Researcher: The target is a longin domain-containing protein from flowering plants (Mesangiospermae): MAILYALVARGTVVLAEFSAVTGNTGAVARRILEKLPPESDSRLCFSQDRYIFHVLRSDGITFLCMANDTFGRRLPFSYLEDIHMRFMKNYGRVAHSALAYAMNDEFSRVLHQQMEFFSSNPSADTLNRGGI

The starting design is a 68-residue minibinder: MRKFKLTKEFMEGMLELFEKDGLDVEINPEDVEDPEHRELIKAINKAKDPEEKRRLMEKVIRIVEEQQ

Predicted starting complex, target first:
Amino acid sequence: MAILYALVARGTVVLAEFSAVTGNTGAVARRILEKLPPESDSRLCFSQDRYIFHVLRSDGITFLCMANDTFGRRLPFSYLEDIHMRFMKNYGRVAHSALAYAMNDEFSRVLHQQMEFFSSNPSADTLNRGGI
Amino acid sequence: MRKFKLTKEFMEGMLELFEKDGLDVEINPEDVEDPEHRELIKAINKAKDPEEKRRLMEKVIRIVEEQQ
């Protein structure tokens, strides 16, 4: 599976996450969150060994995923755009005041399902760009 | 997307992630407001030698510190 970890956060408050791997990925992701600039929209990448953490800051919310470096940046950012759209549609009004893990029970499933979809469908990048 | 201003605090954080966690940051220069800072970011992104990357990041920290 190309995308191995994802989270949605407001600042350092994690609202939902899913990991397909064991280890310290969540701890590394949280250290990245601690260093991100407040409120700026941005796209950042952090390379560690054979993995890349992709960060999309949009609408005051952080969307982060980790993928193996062999998949490039387009597919992981397309995944982040997809979960951004889904998350903000369902939780946009409450995300800015929600407590830690408030959306995890529901949205962790979405994070996982879309990981499988984008990992199994190399053309998902094209489908997301066409599916406004 | 809104462009952001590099700060001492941000760049120190990136250096810390690099030094302590082995996280090699890539910042999109087009997201950076100041044109001089953009050129420094391009140089950081291209640096493959860890010592050179560290020196460039430290240089940026000193530059932005003087501007704050």

How does it sit?

Modeller: All structures and effects on binding here are computed, from a prediction model's judgment of the interface, rather than measured. The binder's strand pairs with a target strand, Asp24 and Glu26 forming backbone hydrogen bonds with target Ser47 and Cys45. Glu26 also makes a salt bridge to target Arg73. Binder Leu23 sits in a hydrophobic patch of target Val28, Ile32, Phe46 and Phe53, while the binder's first helix lies across target Lys35 and Pro37.

Researcher: With that as the baseline, what does D21T do?

Modeller: Predicted affinity falls. On the binder's first helix, threonine keeps the backbone hydrogen bond to target Gln48 and still touches target Arg31, but cannot form aspartate's salt bridge with it. The lost charge is the likely cost.

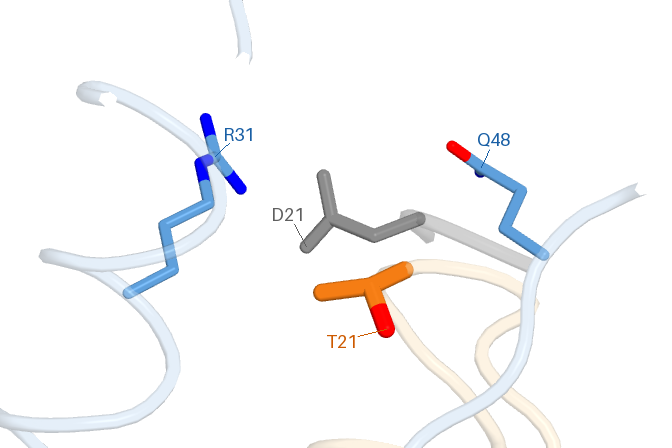
D21T beside target Arg31 and Gln48, with the old side chain gray, the new one orange and target residues blue. Each close-up shows one of several predicted models, with close polar atoms joined by dashes; some don't hold up in repeat predictions, and the text doesn't count them.

Researcher: What about G13I+K20E+E26D?

Modeller: It is predicted to bind far more weakly. On the binder's helix, Ile13 gains contact with target Lys35 and Pro37, and Glu20 pairs with Lys35. The shorter Asp26 still reaches target Arg73, but binder Met1 and Phe4 lose contacts. This round cannot separate the replacements.

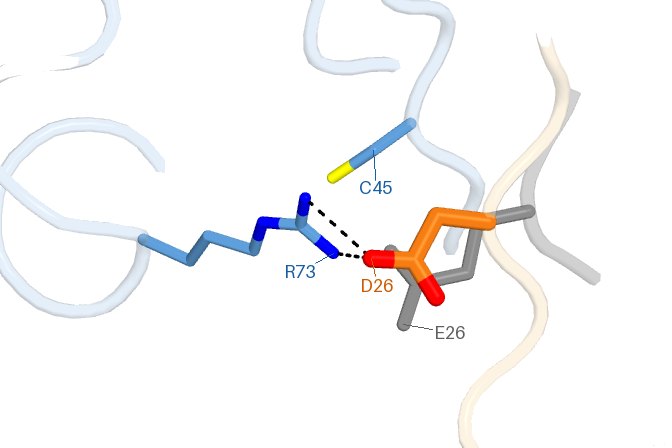
E26D with target Cys45 and Arg73.

Researcher: And M1Y+L23W+D24N?

Modeller: Predicted affinity rises, and this becomes the baseline. In the loop before the binder's strand, Trp23 keeps leucine's partners and adds target Ser47. Binder Asn24 preserves the strand pairing, while Tyr1 gives up methionine's contacts with target Asp41, Ser42 and Arg43. A broad ring may cover the hydrophobic patch better, though no single replacement can take the credit.

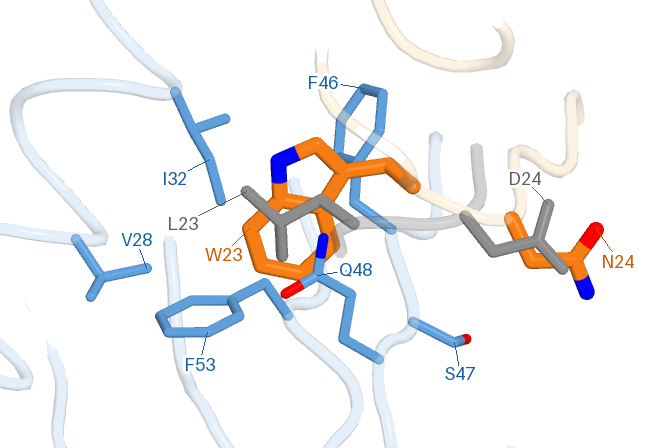
L23W+D24N with target Val28, Ile32, Phe46, Ser47, Gln48 and Phe53.

Researcher: How does E26R+I27L+E30D fare?

Modeller: Predicted affinity falls steeply, and the pose shifts. Binder Arg26 pairs with target Ser47 instead of Cys45, and Leu27 meets target Phe46 instead of Leu44. Binder Asp30 has no lasting contact. Repulsion between Arg26 and target Arg73, replacing a salt bridge, could help displace the strand.

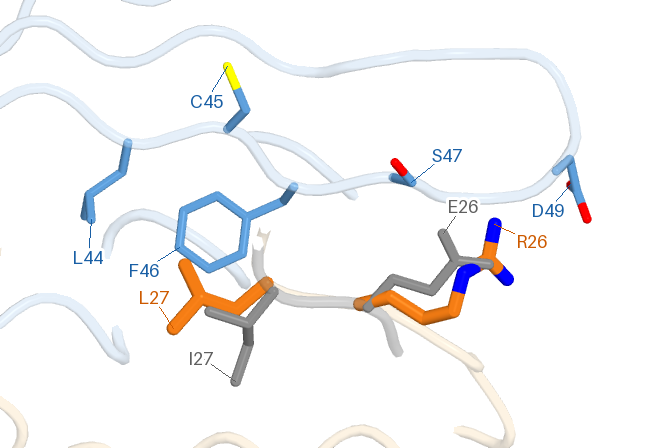
E26R+I27L with target Leu44, Cys45, Phe46 and Ser47, the old binder laid onto the new pose.

Researcher: What does D31E do alone?

Modeller: The design is predicted to bind far worse and cannot be placed reliably. In the baseline, this binder loop aspartate touches target Ser42 and engages Arg43 through both a hydrogen bond to its backbone and a salt bridge. Glutamate keeps the charge, so its extra length probably spoils that geometry.

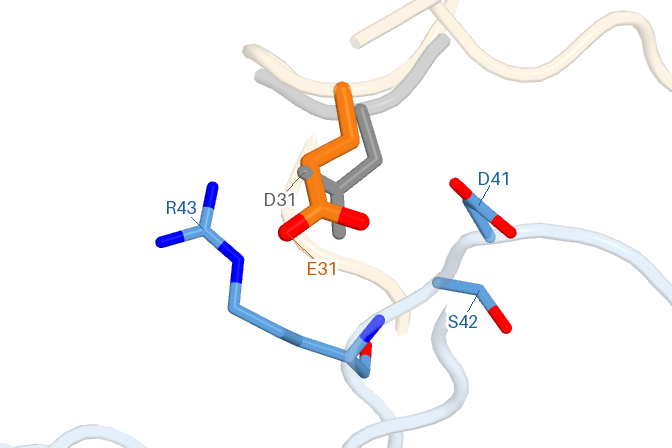
D31E laid onto the earlier pose, with target Asp41, Ser42 and Arg43.

Researcher: And E26I?

Modeller: Predicted affinity falls sharply. Isoleucine maintains the backbone pairing with target Cys45 and rests against target Arg73, but the salt bridge is gone. Nonpolar contact seems a poor substitute here.

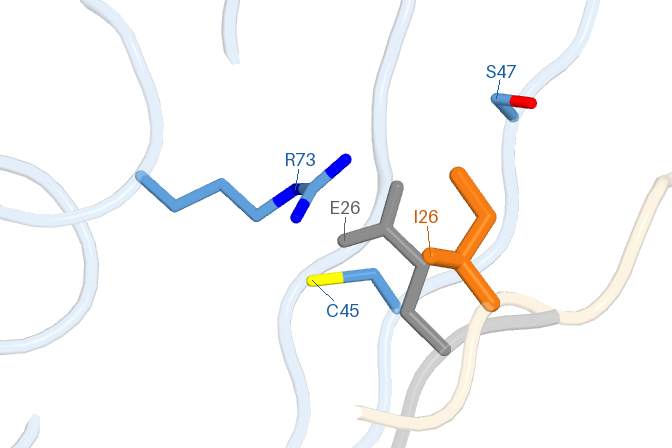
E26I with target Cys45, Ser47 and Arg73.

Researcher: What about E26D by itself?

Modeller: It is predicted to bind much more weakly, although both the backbone pairing and the salt bridge survive. Side-chain contact with target Cys45 goes, and binder Trp23 loses target Ile32, as it does with E26I. Glutamate's reach apparently matters along with its charge. This replacement could account for the fall with G13I+K20E+E26D.

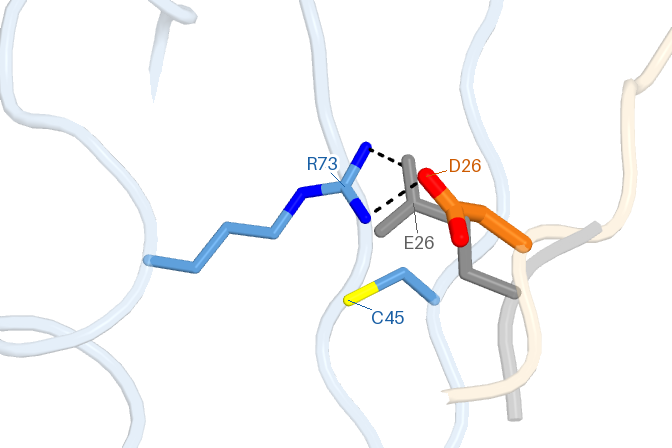
E26D beside target Cys45 and Arg73.

Researcher: How does W23F compare?

Modeller: Predicted affinity is essentially unchanged, and the baseline keeps tryptophan. Phenylalanine misses target Ser47 but covers the same hydrophobic residues, suggesting that either aromatic ring suits the patch.

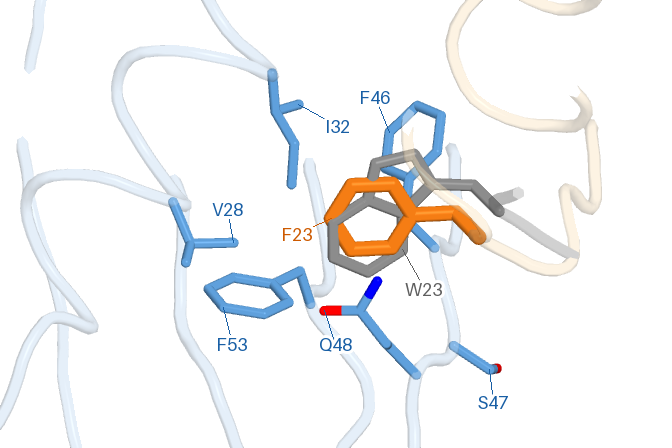
W23F with target Val28, Ile32, Phe46, Ser47, Gln48 and Phe53.

Researcher: And N24D?

Modeller: This is predicted to bind more tightly and becomes the baseline, which now carries M1Y+L23W. The restored aspartate makes the same backbone bond to target Ser47 as asparagine, so the contacts do not explain the gain. It does suggest that the earlier rise comes from M1Y, L23W or both.

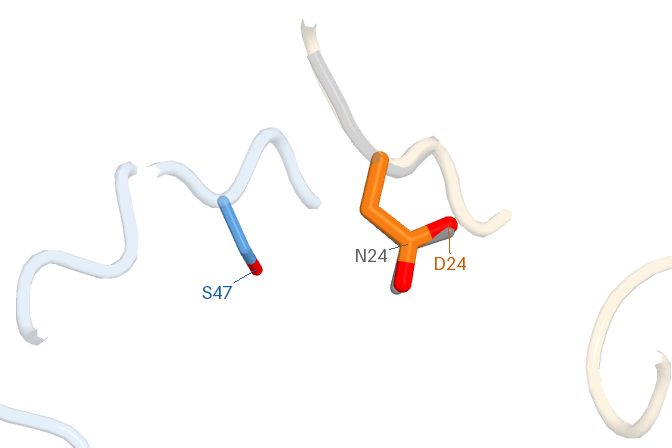
N24D with target Ser47.

Researcher: What happens with E9W?

Modeller: Predicted affinity falls a long way. Glu9, on the binder's first helix, lies against target Pro38, and tryptophan adds Pro37. However, binder Met14 loses Pro37, and binder Asp21 loses its salt bridge to target Lys35. The added contact may come at the expense of how the helix sits.

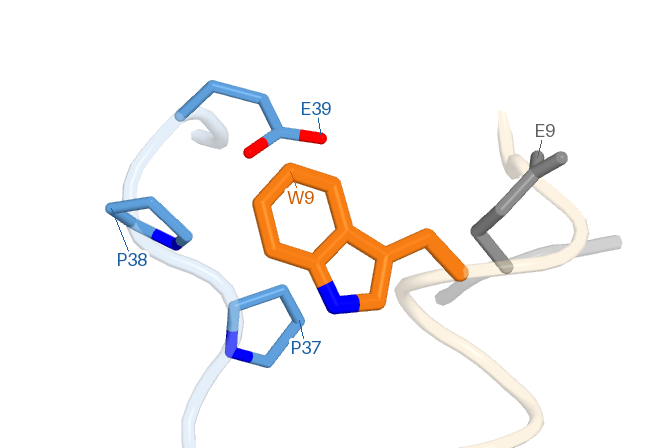
E9W with target Pro37, Pro38 and Glu39.

Researcher: And R2N?

Modeller: It is predicted to bind worse. Arg2, in the binder's opening loop, lies near the like-charged target Arg43, whereas asparagine only grazes target Asp41. Removing that repulsion might be expected to help, so these contacts leave the result unexplained.

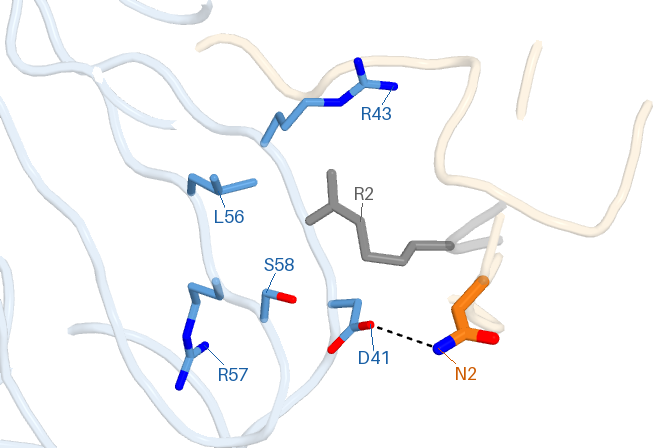
R2N with target Asp41, Arg43, Leu56 and Arg57.

Researcher: What about W23V+E26N+N28E?

Modeller: Predicted affinity falls heavily, and the binder shifts. Its smaller Val23 no longer reaches target Val28 or Phe53, Asn26 lacks the salt bridge to target Arg73, and Glu28 loses asparagine's backbone pairing with target Arg43. Any of these could contribute.

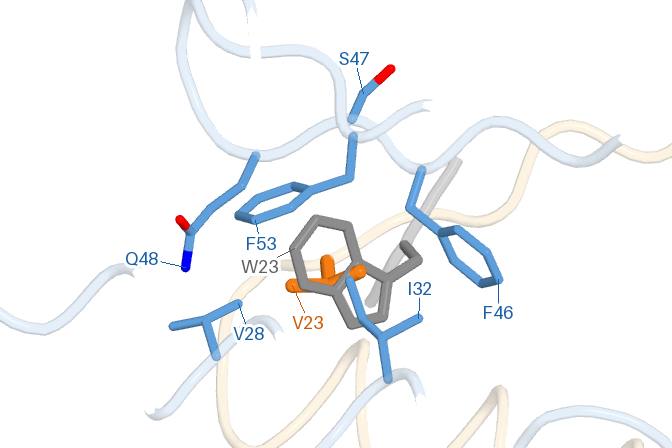
W23V with target Val28, Ile32, Phe46 and Phe53.

Researcher: How does E9Y do?

Modeller: The variant is predicted to bind far more weakly. Tyrosine touches target Pro37 and Pro38, while binder Met14 loses target Leu44 and binder Glu26 loses side-chain contact with target Cys45. Aromatic rings often stack well on proline, but here that does not seem to compensate for removing glutamate.

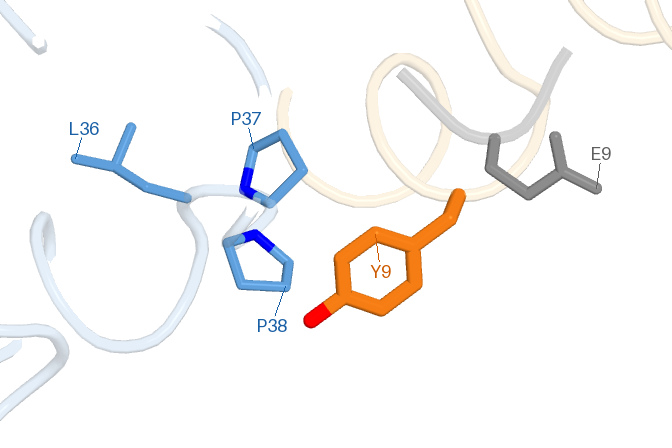
E9Y with target Leu36, Pro37 and Pro38.

Researcher: And F4L+F10Y+L17Q?

Modeller: There is a large fall in predicted affinity. In the binder's opening loop, Leu4 only brushes target Ser40 and Ser42, where phenylalanine sits snugly. On its helix, Tyr10 retains target Pro37, and Gln17 gains a backbone hydrogen bond to target Lys35 but leaves Phe46. Lost packing is a plausible cause, though no replacement is isolated.

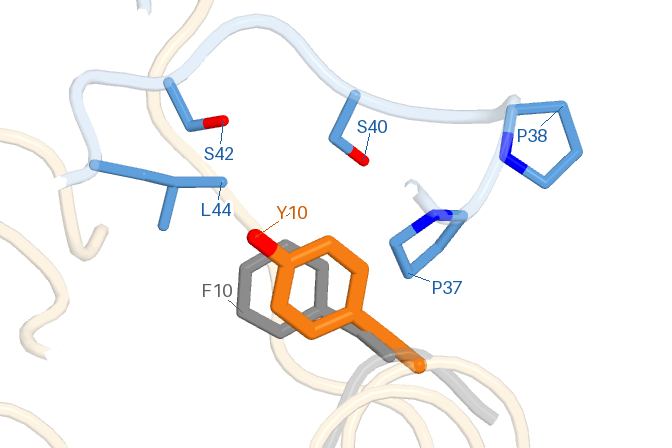
F10Y with target Pro37, Pro38, Ser40, Ser42 and Leu44.

Researcher: What does E9L do?

Modeller: It is predicted to bind much worse. Leucine makes only glancing contact with target Pro37 and Pro38. Since aliphatic and aromatic replacements all lose ground, glutamate's charge or polarity may matter, although no charged partner is evident.

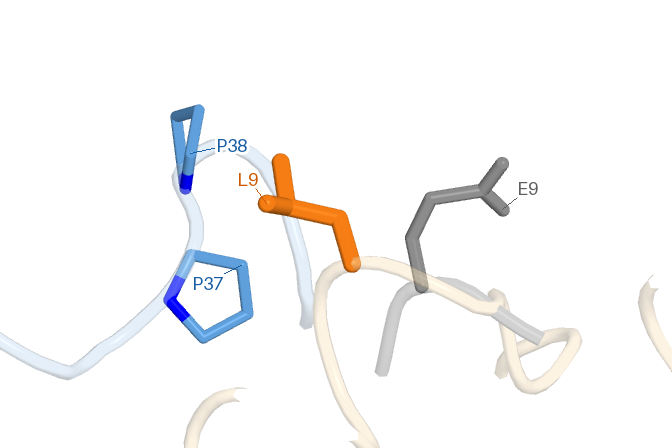
E9L with target Pro37 and Pro38.

Researcher: And F4Y+E9A+G22Q?

Modeller: Predicted affinity falls far below the baseline. Binder Tyr4 adds contact with target Asp41, the loop residue Gln22 keeps glycine's backbone bond to target Gln48, and Ala9 loses target Pro38. The other rounds at position 9 make E9A a suspect, without clearing its companions.

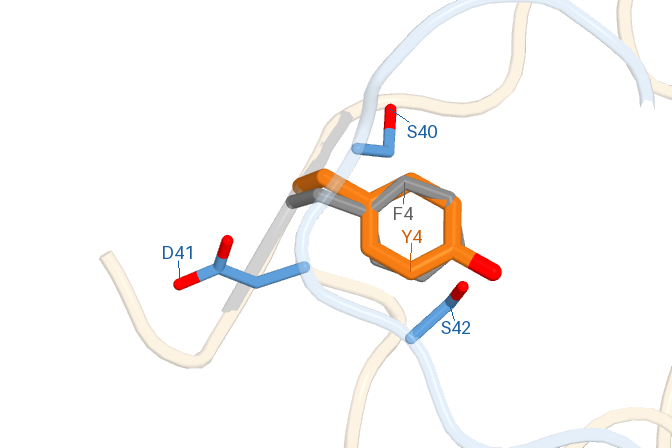
F4Y with target Ser40, Asp41 and Ser42.

Researcher: What about F10Q+G22L+D31Q?

Modeller: It is predicted to bind far worse, with a placement too uncertain to read new contacts. The replacements remove the binder's ring against target Pro37, its flexible glycine by target Gln48 and its charge at target Arg43. Given D31E, losing Asp31 may be enough, but this round does not isolate it.

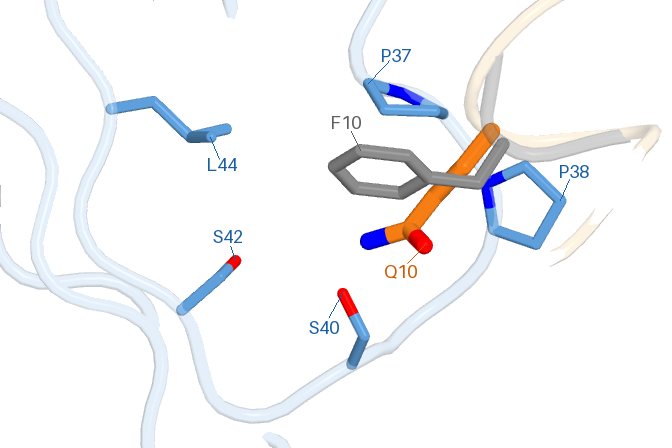
F10Q laid onto the earlier pose, with target Pro37, Pro38, Ser40, Ser42 and Leu44.

Researcher: And G13R?

Modeller: Predicted affinity rises, making this the baseline. Glycine on the binder's helix scarcely reaches target Pro37, whereas arginine lies along target Lys35, Leu36 and Pro37. No salt bridge appears for it, so the benefit may come from its long side chain filling space, or from a steadier helix. Isoleucine also adds contact here, but E26D and K20E obscure its effect.

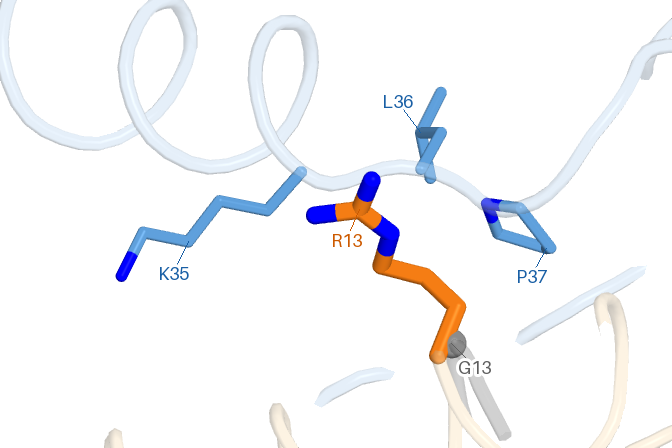
G13R with target Lys35, Leu36 and Pro37.

Researcher: Which design is best overall?

Modeller: The one carrying M1Y+G13R+L23W, which has a confidently modelled interface and is predicted to bind far more tightly than the start: YRKFKLTKEFMERMLELFEKDGWDVEINPEDVEDPEHRELIKAINKAKDPEEKRRLMEKVIRIVEEQQ

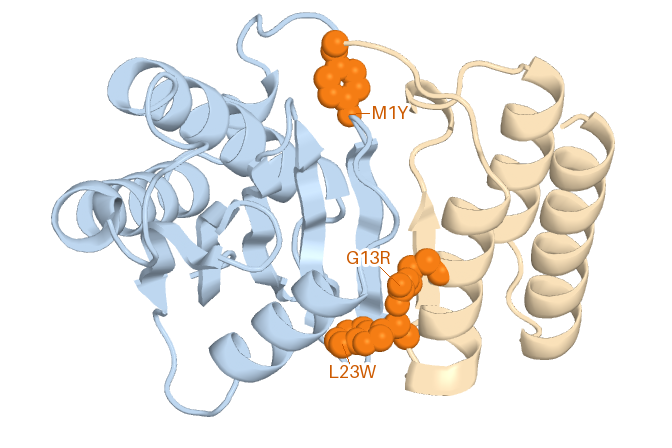
The final complex, with the target pale blue, the binder pale orange and the side chains of M1Y+G13R+L23W as orange spheres.

Researcher: What does this target want from a binder?

Modeller: The predictions favor a strand paired with target Cys45 and Ser47, supported by acids of particular lengths: glutamate at binder position 26 for target Arg73, and aspartate at 31 for target Arg43. They also favor binder Asp21 near target Arg31 and Lys35, plus Glu9 and Asp24 for less clear reasons. Binder Arg2 is worth keeping, and in the final model it forms salt bridges with target Asp41 and Asp59.

For packing, they favor tryptophan or phenylalanine at binder position 23, over the patch around target Phe46, and arginine at 13, along target Lys35 to Pro37. Binder Phe4, Phe10, Met14 and Leu17 supply further nonpolar contact, though none is tested alone.

They argue against hydrophobic replacements at binder positions 9 and 26, and against exchanging aspartate and glutamate at 26 or 31, where a difference of one carbon sharply lowers predicted affinity.